Side-chain substitutions in a minibinder against an Actinomadura Tat pathway signal sequence domain protein

The target is a Tat pathway signal sequence domain protein from Actinomadura, possibly a single domain of the full protein. The site is a set of strands and adjoining loops, where glycines, alanines and larger hydrophobic residues lie among lysines and arginines. The binder has 74 residues and contacts the site with three helices. All structures and binding effects described here come from computation, and none has been tested by experiment.

Target sequence: MRTRKTLTLAGVAAGAATLAASLAGPASAAPSGEAVTAASLPSYCRISTVGPYRSGGYVKLTTKVTCSKKVYALGVEAGTGIVKKTPVRAKSLKRNVKSNSVTAAYKCRSKSLHTFAGYSGAGIITVNGKKYSYLKGVPLSRFLKTHC

Starting binder sequence: MSLKEKLIKLLQKIFNYLQSKYIQKKIKKYYKKKKSSNPEKELEEIFDIMFSPEITNIFWKIYIKLLLLIYKLL

In silico complex, binder last:
Amino acid sequence: MRTRKTLTLAGVAAGAATLAASLAGPASAAPSGEAVTAASLPSYCRISTVGPYRSGGYVKLTTKVTCSKKVYALGVEAGTGIVKKTPVRAKSLKRNVKSNSVTAAYKCRSKSLHTFAGYSGAGIITVNGKKYSYLKGVPLSRFLKTHC
Amino acid sequence: MSLKEKLIKLLQKIFNYLQSKYIQKKIKKYYKKKKSSNPEKELEEIFDIMFSPEITNIFWKIYIKLLLLIYKLL
């Protein structure tokens, strides 16, 4: 049933990565022979973020990266916390996988109302140490106000 | 799309780019000094650079302050 549909035509990742590249200007060219693509994920990988969201006695944020093919190494990072304070963080690294996810969980200690923000990150190595992709971003619309 | 949303997306682009350039520089320095041939240790060290708390904390402090400022002004 998995007929290699090359449907991966849709490996269309790239929104955030494209936007990041467009602003910085490509004026600072990488040295010849360097294959690092630092501002974006490969087109066959996608990052998604859920949160910050309340779950029981925690405020959580989950980062997931999925790829249409296995990558040599796939790292994901998640973080959440009260604005103006240090966030809690979580990270996960897996090898030879198509996907990875991690959840950061902030344990509620207060009944006071606070505003929570979050961030996601991903790091991908696709060829024996030659290609690195790194992406960080937090959708602004993902603030959560909750008693925590 | 409101002006606020446009500014926030622009801010996200700038910070993502700056963080990636900084990480690239750190990875290049790592490979200039690298003496180890252990692939597992190499991989762990590269991801430690990518996910360094120092870089994440800088992003968190600056980015969140700018977001709150945009919300306050607009």
């Amino acid at each position: 049933m998995r007929t290699r549909k090359t449907l991966t035509l849709a490996g269309v990742a790239a929104g955030a990565a494209t936007l990041a590249a467009s602003l910085a200007g490509p004026a600072s060219a990488a040295p010849s022979g360097e294959a690092v693509t630092a501002a974006s994920l490969p087109s066959y990988c996608r990052i998604s973020t859920v949160g910050p969201y309340r779950s029981g006695g925690y405020v959580k944020l989950t980062t997931k990266v999925t790829c249409s093919k296995k990558v040599y190494a796939l790292g994901v990072e998640a973080g959440t916390g009260i604005v103006k304070k240090t966030p809690v963080r979580a990270k996960s690294l897996k090898r030879n996988v198509k996907s990875n996810s991690v959840t950061a969980a902030y344990k509620c200690r207060s009944k006071s109302l606070h505003t929570f923000a979050g961030y996601s990150g991903a790091g991908i190595i696709t060829v024996n140490g030659k290609k690195y992709s790194y992406l960080k971003g937090v959708p602004l619309s993902r603030f959560l106000k909750t008693h925590c | 799309m409101s002006l606020k949303e446009k500014l926030i997306k622009l801010l996200q682009k700038i910070f993502n780019y700056l963080q990636s350039k900084y990480i690239q520089k750190k990875i290049k320095k790592y490979y200039k000094k690298k003496k180890s041939s252990n692939p597992e240790k190499e991989l762990e060290e590269i991801f430690d650079i990518m996910f360094s708390p120092e870089i994440t904390n800088i992003f968190w402090k600056i980015y969140i302050k700018l977001l709150l400022l945009i919300y306050k002004l607009l």

In the starting model, binder F47 and F51 in helix 2 rest on the target's strands, and binder W60 in helix 3 lies against both strand and loop residues. Helix 1 runs alongside target residues 134 to 138. Each trial makes a substitution in the incumbent, the best design so far, and ranks the result against it by predicted binding.

The first trial, F47Y, adds a hydroxyl to a helix 2 ring that contacts target A73, G75, L93, G123 and I125. The variant ranks about level with the starting design, which remains the incumbent. The pose shifts, and tyrosine keeps these contacts while hydrogen bonding to the backbone of target A73, G75 and G123. The new bonds may only repay the cost of taking the hydroxyl out of water.

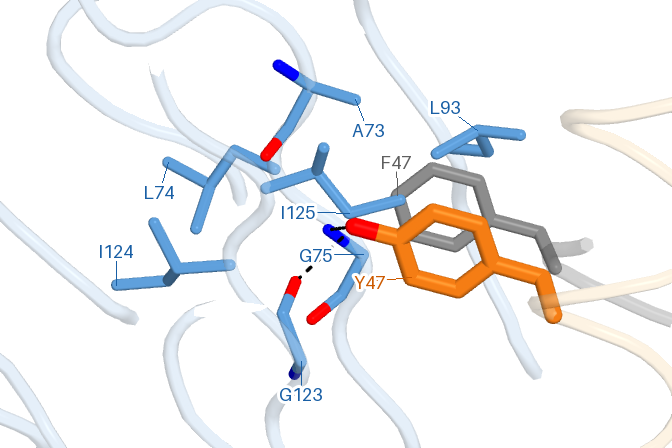
F47Y beside target A73, G75, L93, G123 and I125, with the old side chain in gray, the new one in orange and target residues in blue. Here and below, any dashes link polar atoms that lie close in one sampled model; only those that persist from model to model count as bonds in the text.

I8V shortens a helix 1 side chain that only grazes target L140. The ranking is essentially unchanged. Valine makes a similarly faint contact with target S141, suggesting that this position contributes little to the interface.

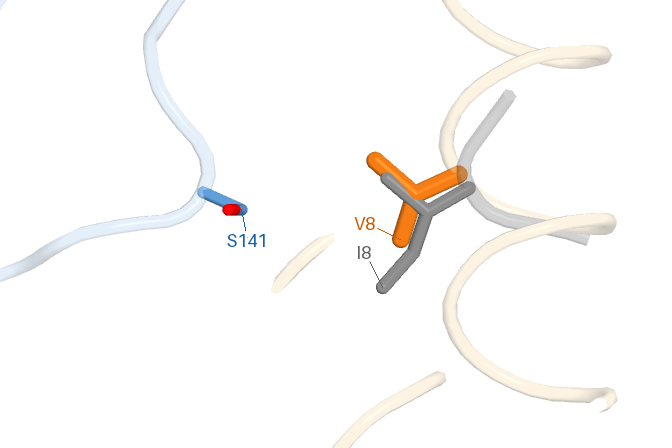
I8V near target S141, with the old binder superposed on the new pose.

In helix 3, Y71R replaces a ring that lies against target F143. This design ranks neither better nor worse. Arginine gives up the ring contact and hydrogen bonds to the backbone of target S141, which binder L67 also reaches in the shifted pose. The polar and aromatic interactions may be of similar value here.

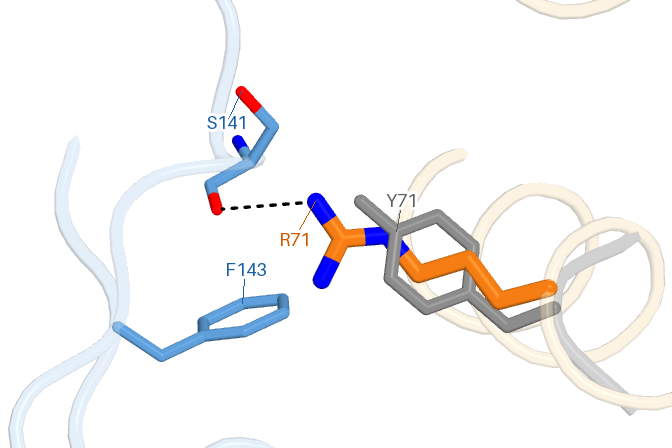
Y71R with target S141 and F143, the old binder overlaid on the new pose.

Q24V substitutes a small hydrophobic residue for a helix 1 glutamine that brushes target V36, T37 and A38. It ranks alongside the incumbent. The pose moves and valine has no persistent target contact, so the glutamine's light touch appears dispensable in this design.

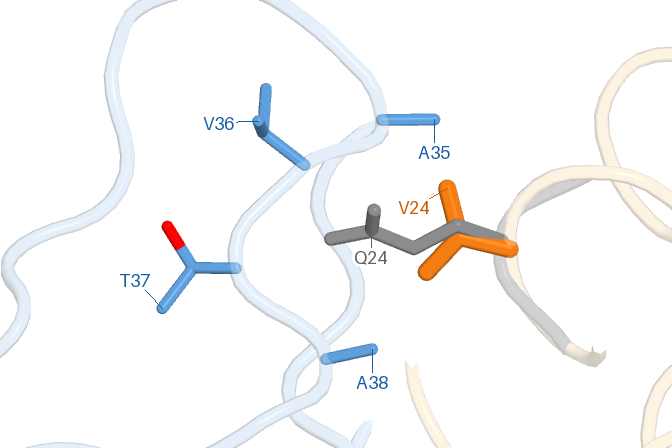
Q24V and target A35, V36, T37 and A38.

K13M removes a positive charge from a helix 1 position that has no stable contact with the target. The rank holds steady. Methionine also finds no lasting partner, so its hydrophobic side chain presumably has no target surface to bury.

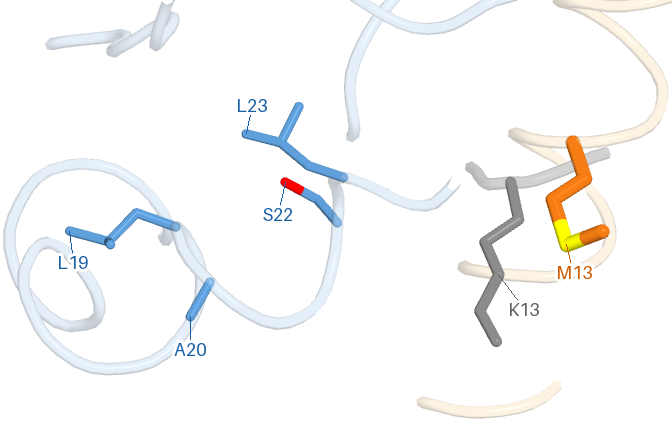
K13M with target L19, A20, S22 and L23.

E40K reverses the charge of a helix 2 glutamate that forms a salt bridge with target R95. The result is roughly a tie. Lysine makes no consistent target contact, while the pose shifts and binder I23 reaches target K136. The salt bridge may be worth little, as is common for ion pairs exposed to water.

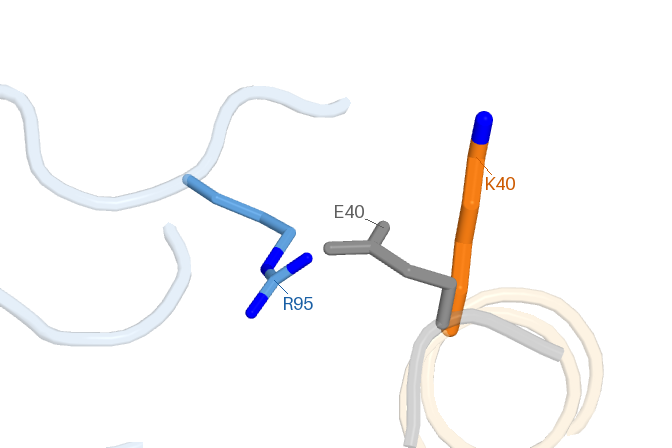
E40K and target R95.

K13E places a negative charge where the helix 1 lysine has no regular target partner. Again the ranking shows no real difference. Glutamate stays out of contact too, although the pose shifts and helix 1 gains hydrogen bonds to target Y134 and K136. With lysine, methionine and glutamate ranking alike, position 13 seems indifferent to charge.

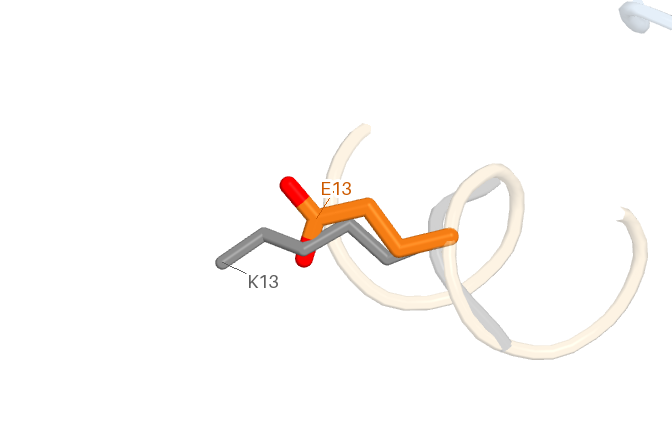
K13E with the old binder superposed on the new pose and no target residue near enough to draw.

L43G deletes a helix 2 side chain that sits against target A73, L93 and R95. The variant ranks on a par with the incumbent. Glycine only skims target I125, but in the altered pose binder E40 gains a hydrogen bond and binder E44 a salt bridge to target R95, and binder F51 reaches target G121. These additions may offset the lost packing.

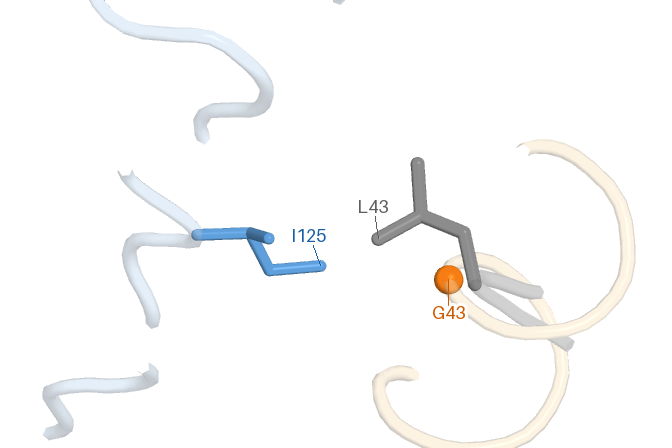
L43G near target I125, with the old binder overlaid on the new pose.

N16W enlarges a helix 1 asparagine that contacts target L135 and K136 and hydrogen bonds to the backbone of target K136 and G137. The two designs rank about equally. Tryptophan loses the hydrogen bonds and lies against target L135 and V138, plausibly trading polar interactions for comparable hydrophobic contact.

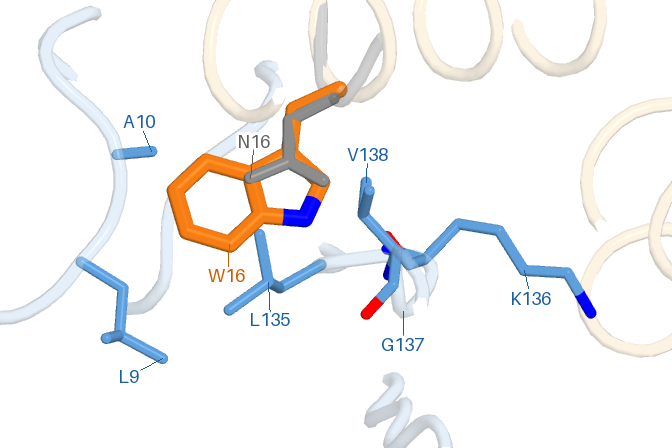
N16W beside target L135, K136, G137 and V138.

T56Q lengthens a helix 3 residue that hydrogen bonds to target E77 and K136 and touches target Y119. There is no appreciable change in rank. Glutamine rests on target Y119 and K136 without those bonds, and binder L67 meets target S141 as the pose shifts. The threonine's hydrogen bonds therefore seem replaceable.

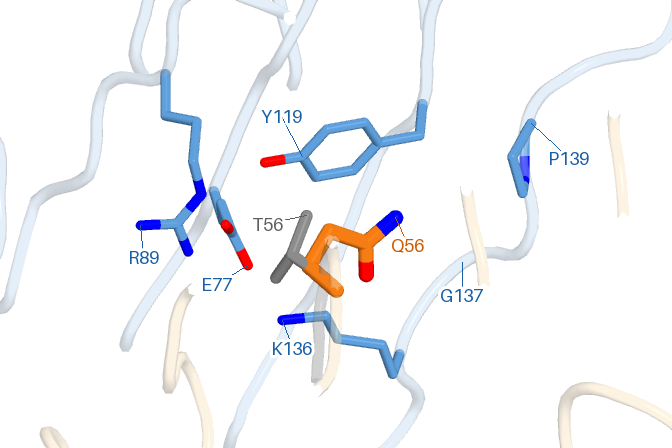
T56Q among target E77, R89, Y119 and K136, with the old binder superposed on the new pose.

I8F puts an aromatic ring in place of the helix 1 isoleucine at the fringe of target L140. It ranks much the same as the incumbent. Phenylalanine settles against target S141, and the shifted pose brings binder F51 to target G121. Since neither valine nor phenylalanine changes the rank, position 8 is probably too peripheral for size to matter much.

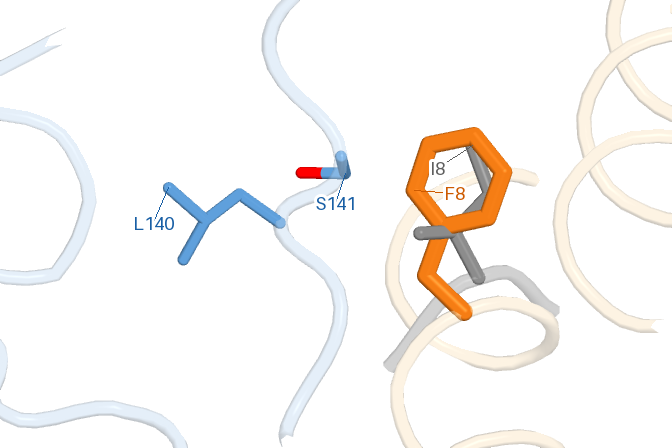
I8F with target L140 and S141.

N16H replaces the helix 1 asparagine that bonds to the backbone of target K136 and G137. The comparison is again about even. Like tryptophan, histidine contacts target L135 and V138 without retaining the hydrogen bonds. Either ring appears to be an adequate substitute for the amide.

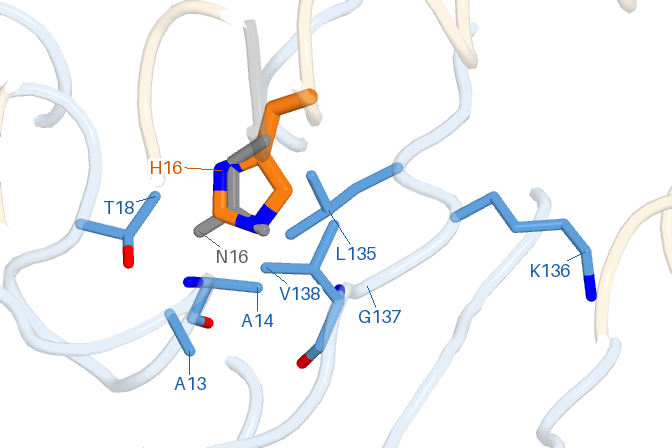
N16H next to target L135, K136, G137 and V138.

I14Y introduces a larger, more polar residue at a helix 1 position with no sustained target contact. The design neither gains nor loses rank. Although the pose moves, tyrosine also fails to engage the target, which likely explains the tolerance.

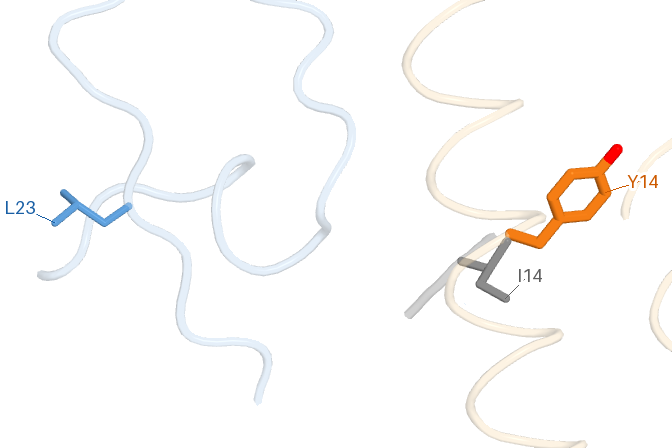
I14Y and target L23.

Q12Y replaces a helix 1 glutamine that touches target V138 and hydrogen bonds to its backbone. The variant is comparable in rank to the starting design, which is still the incumbent. Tyrosine drops the hydrogen bond, keeps contact with target V138 and reaches target L23. The added hydrophobic contact may balance the loss.

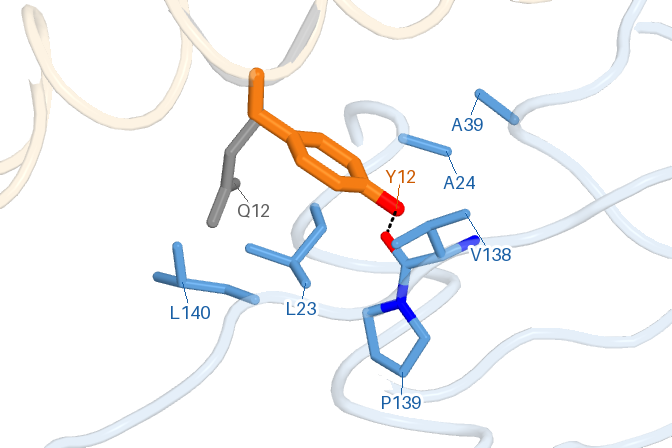
Q12Y with target L23, V138, P139 and L140, the old binder superposed on the new pose.

Y63G removes a helix 3 ring that lies on target V138 and hydrogen bonds to its backbone. This design ranks better and becomes the incumbent. Glycine itself only grazes target P139, but binder F15 now contacts target V138 and binder L67 reaches target P139 and S141, while binder W60 loses target T80. Glycine usually destabilizes a helix, so the likelier benefit is space: the tyrosine may have kept neighboring side chains from settling against this target loop.

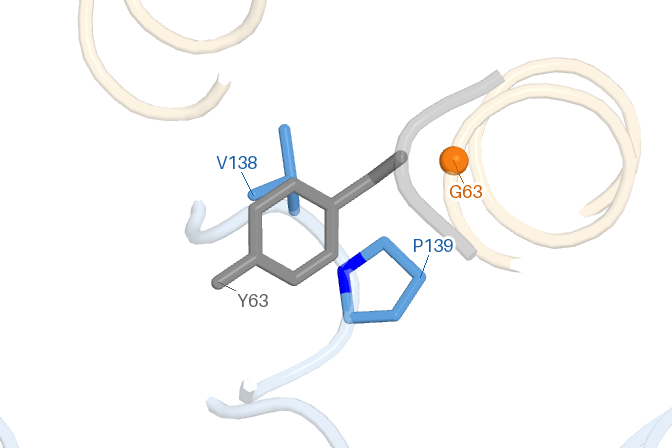
Y63G beside target V138 and P139.

I23V, made on the Y63G design, trims a methyl group from a helix 1 residue that rests on target Y134. The variant ranks better, so Y63G+I23V is carried forward. Valine keeps the contact with target Y134 while the pose shifts. Binder N16 gains a hydrogen bond to the backbone of target A39, binder P53 reaches target R89, and binder T56 meets target V138. Binder Q12 and F15 lose their packing against target V138, as does binder Y31 against target Y132. The shorter side chain may let the helices seat more favorably, though the contacts do not single out a cause.

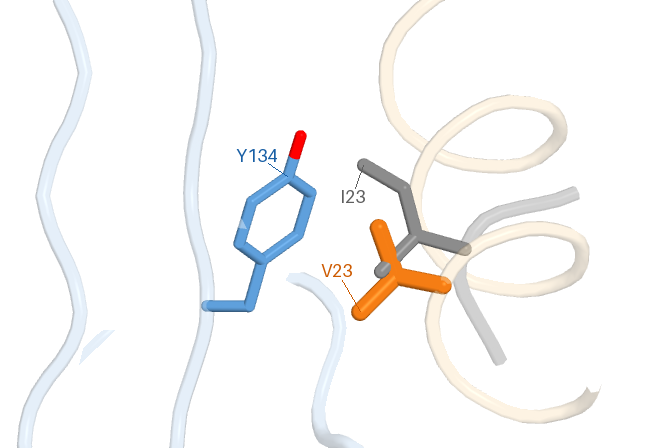
I23V against target Y134.

E40Y replaces the helix 2 glutamate, which in this incumbent both lies against target R95 and forms a salt bridge with it. The ranking stays about where it was. Tyrosine keeps the packing without the ion pair, consistent with the earlier indication that this salt bridge adds little.

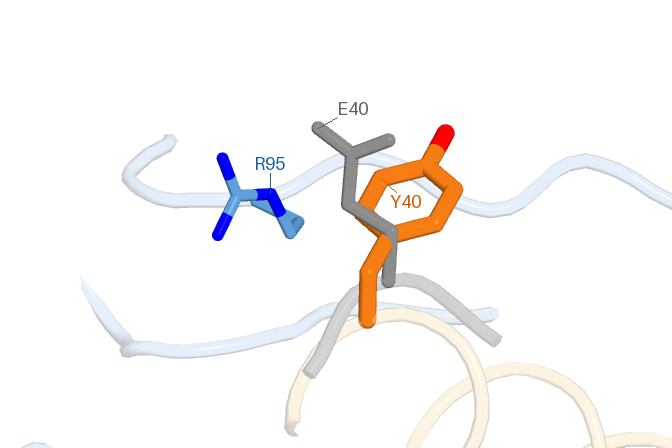
E40Y beside target R95.

E40D shortens the same glutamate, the partner of target R95, while keeping its charge. It ranks level with the incumbent, which is retained. Aspartate preserves the salt bridge but loses the packing. Lysine, tyrosine and aspartate each match glutamate in the designs tested, suggesting that neither interaction is essential.

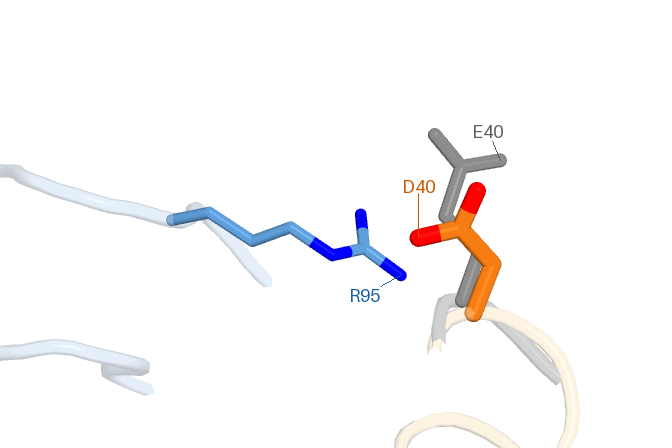
E40D beside target R95.

The best design overall is Y63G+I23V. It ranks far better than the starting design, and its interface is predicted with confidence.

Final binder sequence: MSLKEKLIKLLQKIFNYLQSKYVQKKIKKYYKKKKSSNPEKELEEIFDIMFSPEITNIFWKIGIKLLLLIYKLL

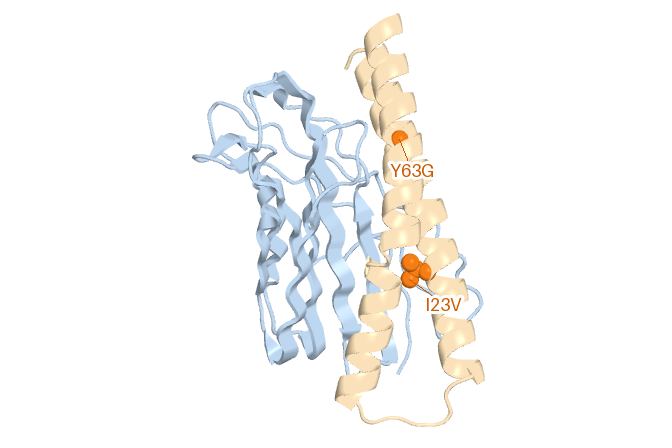
The final complex, with the target in pale blue, the binder in pale orange and the side chains that differ from the start as orange spheres.

The predictions favor a binder that lays aromatic side chains over the glycine- and alanine-rich strands. Binder F47 covers target A73, G75, L93, G123 and I125, and tyrosine serves about equally there. Binder F51 spans target G75 to E77 and A122, and binder W60 reaches target G81, P87, A117 to Y119, V138 and P139. Around this core, binder M50 contacts target Y132 and Y134, while the hydrophobic binder residues F59, I64, L67 and L68 line the loops bearing target V83, V138, P139 and F143. Binder D48 pairs with target K91, and binder N57 hydrogen bonds to target R89. Apart from F47, these positions are not varied, so their importance is inferred from modeled contacts alone.

The clearest predicted preference is for less bulk at two binder positions: glycine over tyrosine at 63, facing target V138 and P139, and valine over isoleucine at 23, facing target Y134. Large side chains that could crowd these spots appear best avoided. Removing bulk is no general rule, since it brings no predicted gain at binder positions 8 or 43. The models also give little reason to adjust charge at 13 or 40, or to add rings at 8, 12, 14 or 16.